Student: A histidine near the end of my target sits at one edge of the binding site. The target is the double-stranded RNA-binding domain of Ehrlichia chaffeensis ribonuclease 3, and its partner is an 88-residue minibinder.

Target: DAKTILQELVQGKRLPAPAYHTIDKSGPDHNPTFTVEVRIPSYQAIQATGHNKKLAEQKAASLMLNQIHN

Starting binder: SINYTKEERVEIFATLMVLGQAAKVEDPEWTEDEIIELTAINAQVLPLAVRKRILEKLKEAIASGKYSDKVQSVFKKARDIYEKAINQ

Predicted starting complex, target first:
């Protein structure tokens, strides 16, 4: 679970918990596309999309892990 | 606080990814299509060392026989996805 891993990683670095925000909802009401942004201080924010918020959040977390993995 | 080494982080990440996948298979709010879509993304974007360790853990989990048929089926699909991504 990428969100769980990201939470553990930022805690180990003594950083605040990752912040997820839905920044856009587009497409038809019955088949929307959500854009979610994940923010961690000192790192470039990452955006990802999905047909529901939970999927978009997991994708954003996976991309953020690749940015900050050491 | 205690900082993990890179090797320890790889082990922890891979373990949580595999356990998290099993949990999602059992979670009624997750469909198999969503789990497979997320798996394909992770196989492309996660650090290479983590991807390789996930593949090893998936093979171990499949061989153990201790997971439900539903989880086993998804683990086998995930194994194939990670193998393909790593070998390219």
């Amino acid at each position: 679970d990428a969100k769980t891993i990201l939470q553990e990683l930022v805690q180990g670095k003594r950083l605040p918990a990752p912040a997820y925000h839905t920044i856009d909802k587009s497409g038809p009401d019955h088949n929307p596309t959500f854009t979610v942004e994940v923010r961690i201080p000192s790192y470039q924010a990452i955006q990802a999309t999905g047909h529901n918020k939970k999927l978009a959040e997991q994708k954003a977390a996976s991309l953020m892990l690749n940015q900050i993995h050491n | 606080s205690i900082n993990y080494t890179k090797e320890e982080r790889v082990e922890i990440f891979a373990t949580l990814m595999v356990l998290g996948q099993a949990a999602k298979v059992e979670d009624p709010e997750w469909t198999e299509d969503e789990i497979i879509e997320l798996t394909a993304i992770n196989a492309q974007v996660l650090p290479l060392a983590v991807r390789k360790r996930i593949l090893e853990k998936l093979k171990e989990a499949i061989a153990s026989g201790k997971y439900s048929d539903k989880v086993q089926s998804v683990f086998k699909k995930a194994r194939d996805i990670y193998e393909k991504a790593i070998n390219q």

If the binder carries F13→Q and E34→L, does binding get stronger?

Tutor: Every structure and outcome here is a computed prediction, not a measurement. No, binding should weaken greatly. In helix 1, F13 rests against target I5 and L9; in helix 2, E34 hydrogen-bonds to target H51 and N52. Both replacements plausibly mismatch their surroundings, but the variant has no reliable pose. The start remains the parent sequence, the best so far, on which each step builds.

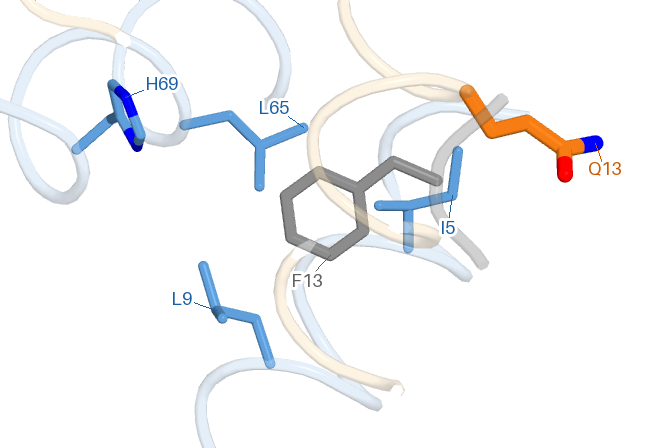
F13→Q near target I5, L9, L65 and H69, with the old side chain gray, the new orange and target residues blue. These views use one predicted model apiece and draw its polar contacts as dashes; the text counts only contacts that most of the models share.

Student: Tag K24→L with E37→Q: better, worse or tie.

Tutor: Far worse, by prediction. Binder K24 forms a salt bridge with target D1, and E37 with target K59. Both binder charges disappear, but without a trustworthy pose, neither replacement can be singled out.

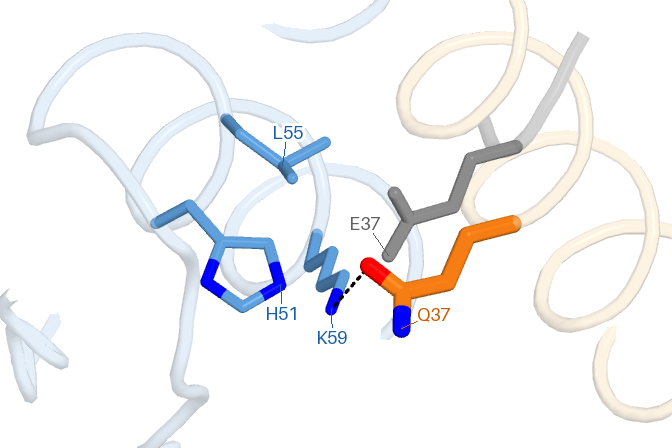
E37→Q near target H51, L55 and K59.

Student: I'm considering ordering V10→T with F13→I. Does it bind better or worse?

Tutor: Better, as modelled, so it becomes the parent sequence. V10 has no steady contact, whereas threonine's hydroxyl allows a hydrogen bond to target H69. Binder I13 keeps target I5 and L9 and adds H69, which binder K6 and R9 now reach too. Either replacement could be responsible.

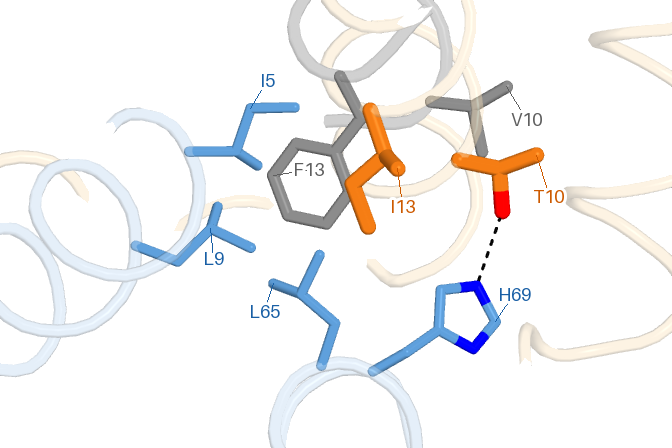
F13→I and V10→T near target I5, L9, L65 and H69.

Student: Would E29→F with V45→Q hurt binding?

Tutor: Yes, it's predicted to hurt badly. E29's backbone hydrogen-bonds to target K54, and V45 lies against target L63. Polar glutamine may suit that leucine poorly, though the variant cannot be placed confidently.

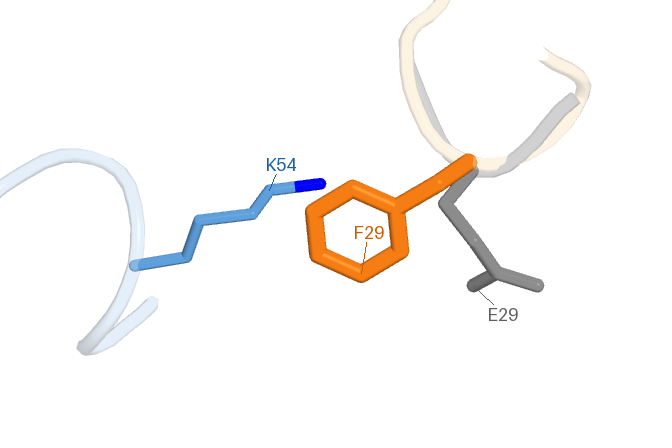
E29→F near target K54, overlaid on the parent sequence's pose.

Student: Would L16→V with E37→R strengthen binding?

Tutor: No, expect it to weaken sharply. L16 touches target I5, and E37 pairs with target K59. Arginine might repel that lysine, and valine is a poorer helix former, but no dependable pose supports either explanation.

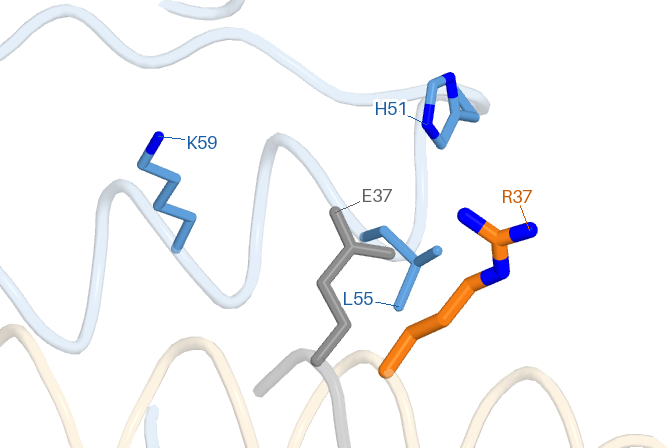
E37→R near target H51, L55 and K59.

Student: Better, worse or tie for I13→M with K24→N?

Tutor: Much worse, as computed. This exchanges the branched side chain against target I5, L9 and H69 for a flexible one, and removes the charge facing target D1. The new contacts are too uncertain to assign blame.

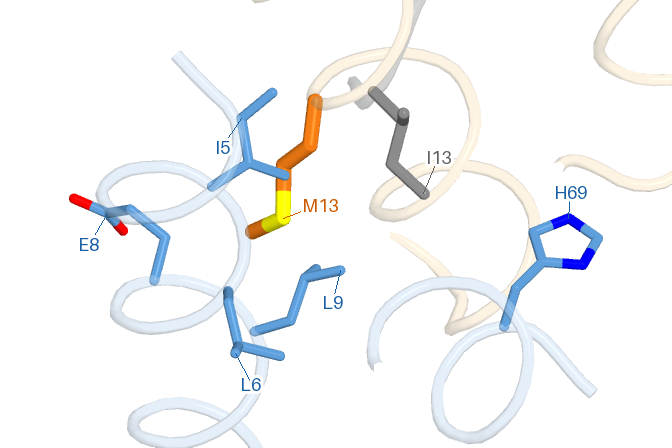
I13→M near target I5, L9 and H69, overlaid on the parent sequence's pose.

Student: Would I be ordering a better or worse binder with I2→N and L16→G?

Tutor: A far better one, by prediction, and both carry forward. Binder position 2 only grazes the target either way. L16 touches target I5, whereas G16 makes a backbone-to-backbone hydrogen bond with target D1. Binder R9, I12 and I13 gain contacts with target I68, L9 and L65, respectively. Shedding a side chain may let helix 1 settle closer, although glycine's effect isn't isolated.

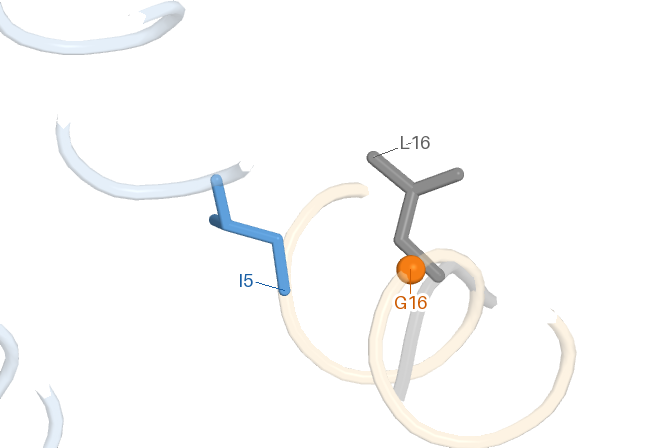
L16→G near target I5.

Student: Would K6→R hurt?

Tutor: No, likely no real effect. Both long, positive side chains lean on target H69. The parent sequence keeps lysine.

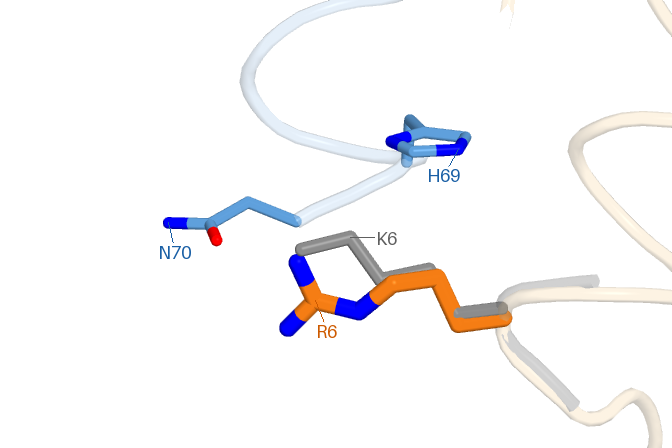
K6→R near target H69 and N70.

Student: If the binder carries I41→F, does it bind more strongly?

Tutor: Yes, predicted binding improves, and F41 joins the parent sequence. From helix 2, isoleucine reaches only target K59, while phenylalanine spans K59, S62 and L63. The broad ring probably covers this stretch of helix more fully. Binder R9 also gains packing against target I68, though V45 loses target S62.

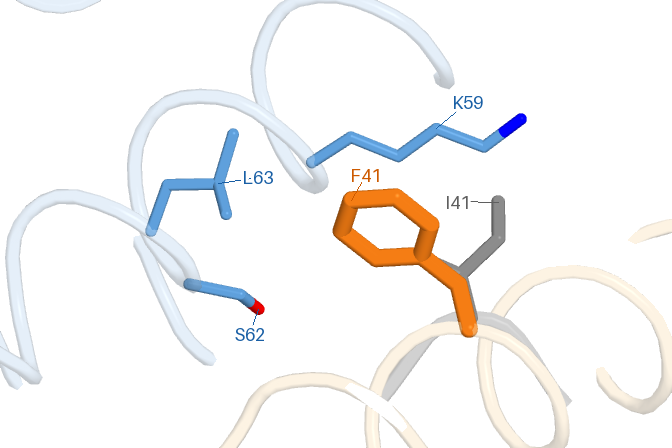
I41→F near target K59, S62 and L63.

Student: How would you tag E34→N with L38→H?

Tutor: Worse, in the prediction. E34 engages target N52, K54 and L55; N34 just hydrogen-bonds to target H51. L38 touches target Q58, and H38 adds target L55, K59 and S62. Yet binder G16 and K24 both lose target D1, so the losses may outweigh the local gains.

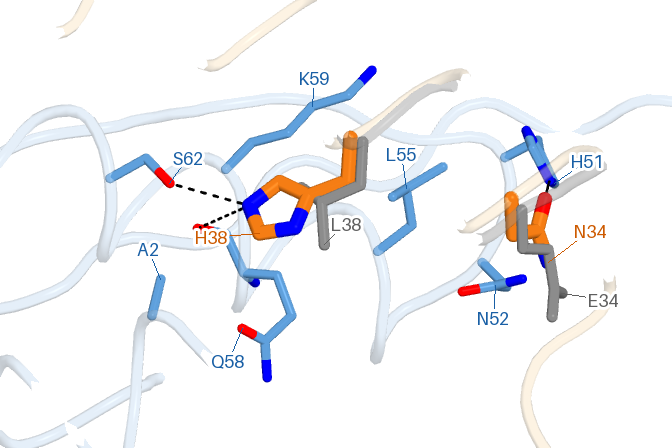
L38→H and E34→N near target H51, N52, L55, Q58, K59 and S62.

Student: Is W30→Y with P47→Q a better or worse one to order?

Tutor: Neither; expected binding is about the same, so neither is kept. Loop residue W30 covers target K54, L55 and Q58; tyrosine keeps K54 and hydrogen-bonds to Q58. P47 rests on target N66 and H69, while glutamine hydrogen-bonds to both and to N70. Extra hydrogen bonds may gain little when they replace bonds to water.

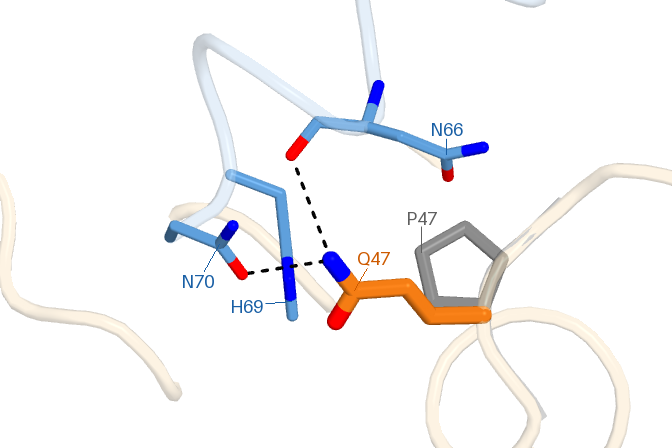
P47→Q near target N66, H69 and N70.

Student: Would V45→M hurt how it sticks?

Tutor: No, little change is predicted. Both nonpolar residues touch target L63 and hydrogen-bond through their backbone to target N66. Valine stays.

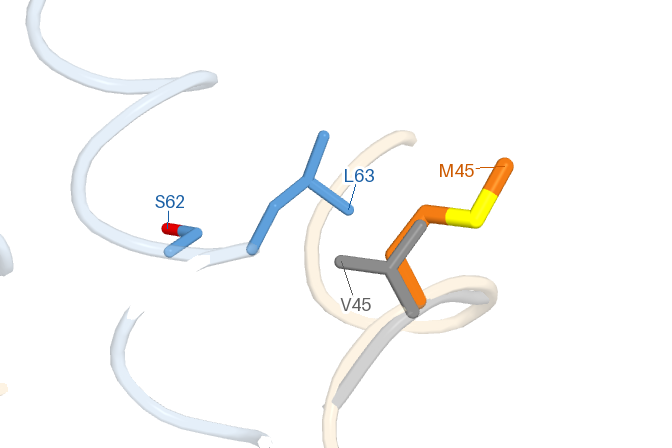
V45→M near target S62 and L63.

Student: Does binding strengthen with W30→A and F41→E?

Tutor: No, modelled binding falls steeply. Alanine loses tryptophan's hold on target K54, L55 and Q58, and glutamate keeps only target K59 of the ring's three partners. Both links to target D1 go too. Losing two aromatic surfaces is a plausible cause.

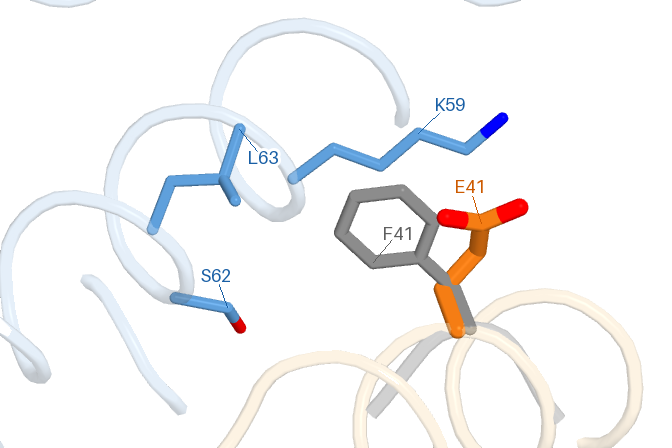
F41→E near target K59, S62 and L63.

Student: And your tag for E37→Q with F41→Q?

Tutor: Far worse, as predicted. Q37 loses the salt bridge to target K59 and merely brushes target H51 and L55. Q41 keeps target K59 but gives up S62 and L63, again suggesting that a polar side chain cannot stand in for the ring.

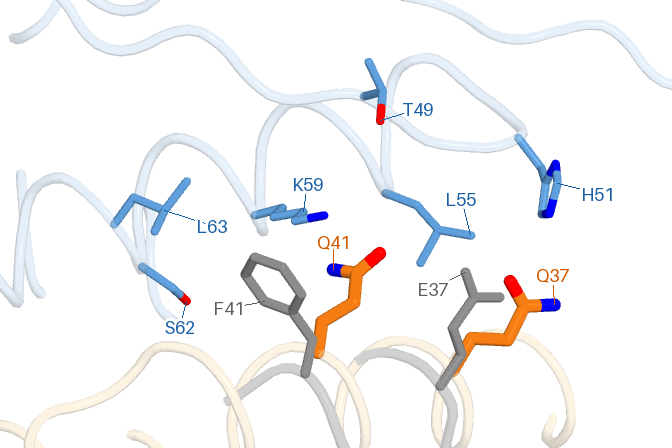
F41→Q and E37→Q near target H51, L55, K59, S62 and L63.

Student: Suppose I order K24→R with P47→A. Better or worse?

Tutor: Neither, it's a computed tie, and the parent sequence stands. R24 trades the salt bridge with target D1 for a hydrogen bond to target Q58. A47 trades proline's packing for a backbone hydrogen bond to target N66. The exchanges may balance.

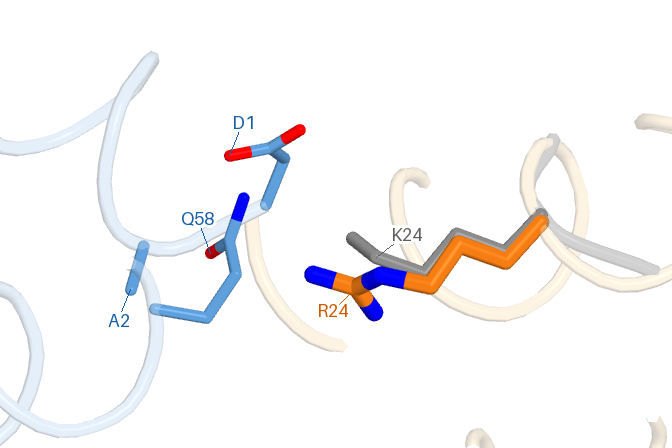
K24→R near target D1, A2 and Q58.

Student: Would E37→V hurt?

Tutor: No, no real effect is expected, and E37 stays. Valine hardly reaches target K59, so the salt bridge looks dispensable. That points toward the accompanying replacements in the E37→Q steps, without proving glutamine harmless.

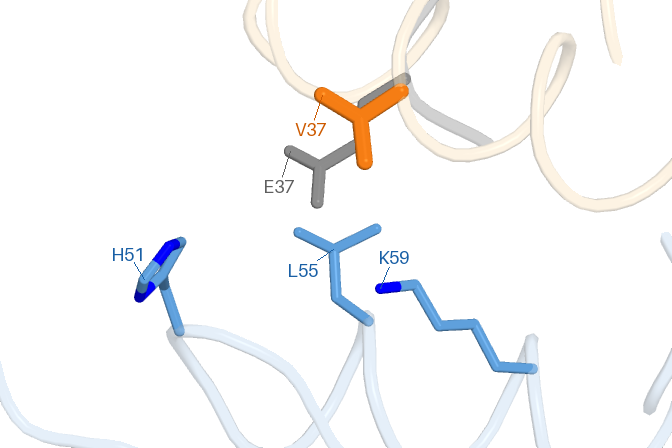
E37→V near target H51, L55 and K59.

Student: Would E29→D make binding stronger?

Tutor: No, predicted binding holds level, so E29 remains. Both residues reach target K54 through their backbone, which presumably makes side-chain length unimportant.

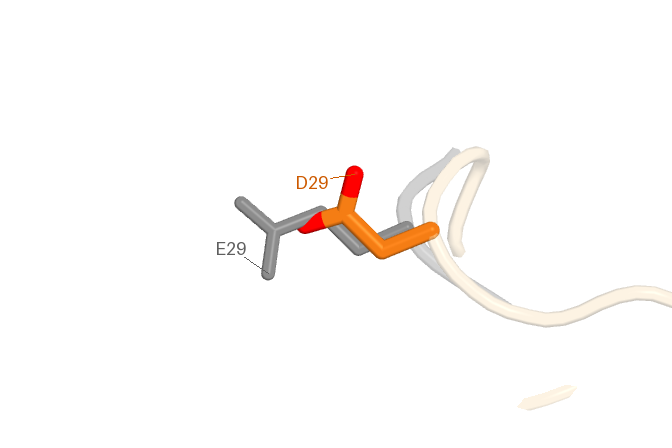
E29→D, with no target residue close enough to draw.

Student: Tag N3→L with I12→V: better, worse or tie.

Tutor: A predicted tie, so neither carries forward. Binder position 3 touches target G12 and hydrogen-bonds to its backbone either way, and the smaller V12 still reaches target L9.

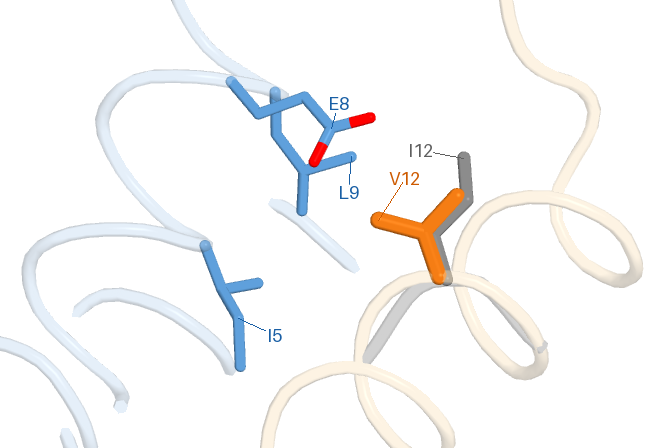
I12→V near target I5, E8 and L9.

Student: Which design comes out best overall?

Tutor: The one carrying I2→N, V10→T, F13→I, L16→G and I41→F, predicted to bind far better than the start.

Its sequence: SNNYTKEERTEIIATGMVLGQAAKVEDPEWTEDEIIELTAFNAQVLPLAVRKRILEKLKEAIASGKYSDKVQSVFKKARDIYEKAINQ

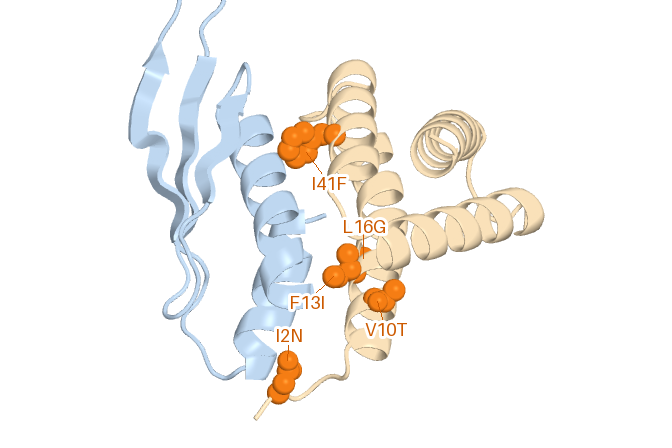
The final complex, with the target pale blue, the binder pale orange and side chains that differ from the start as orange spheres.

Student: So what does this target want from a binder?

Tutor: The predictions favor nonpolar packing from two binder helices, edged with hydrogen bonds. On helix 1, that means branched I13 against target I5, L9 and L65, small polar T10 alongside R9 at target H69, and tiny G16 beside target D1, although those replacements all arrive in paired steps. On helix 2, the clearest single preference is aromatic F41 across target K59, S62 and L63.

They also favor keeping an aromatic at binder position 30, glutamate at 34, a positive residue at 24 and a nonpolar one at 45, again judging partly from paired replacements. Binder positions 3, 6, 12, 29 and 47 tolerate some change, and 37 accepts valine. Avoid polar residues at 13, 41 and 45, and be wary of methionine at 13 or a positive charge at 37, facing target K59.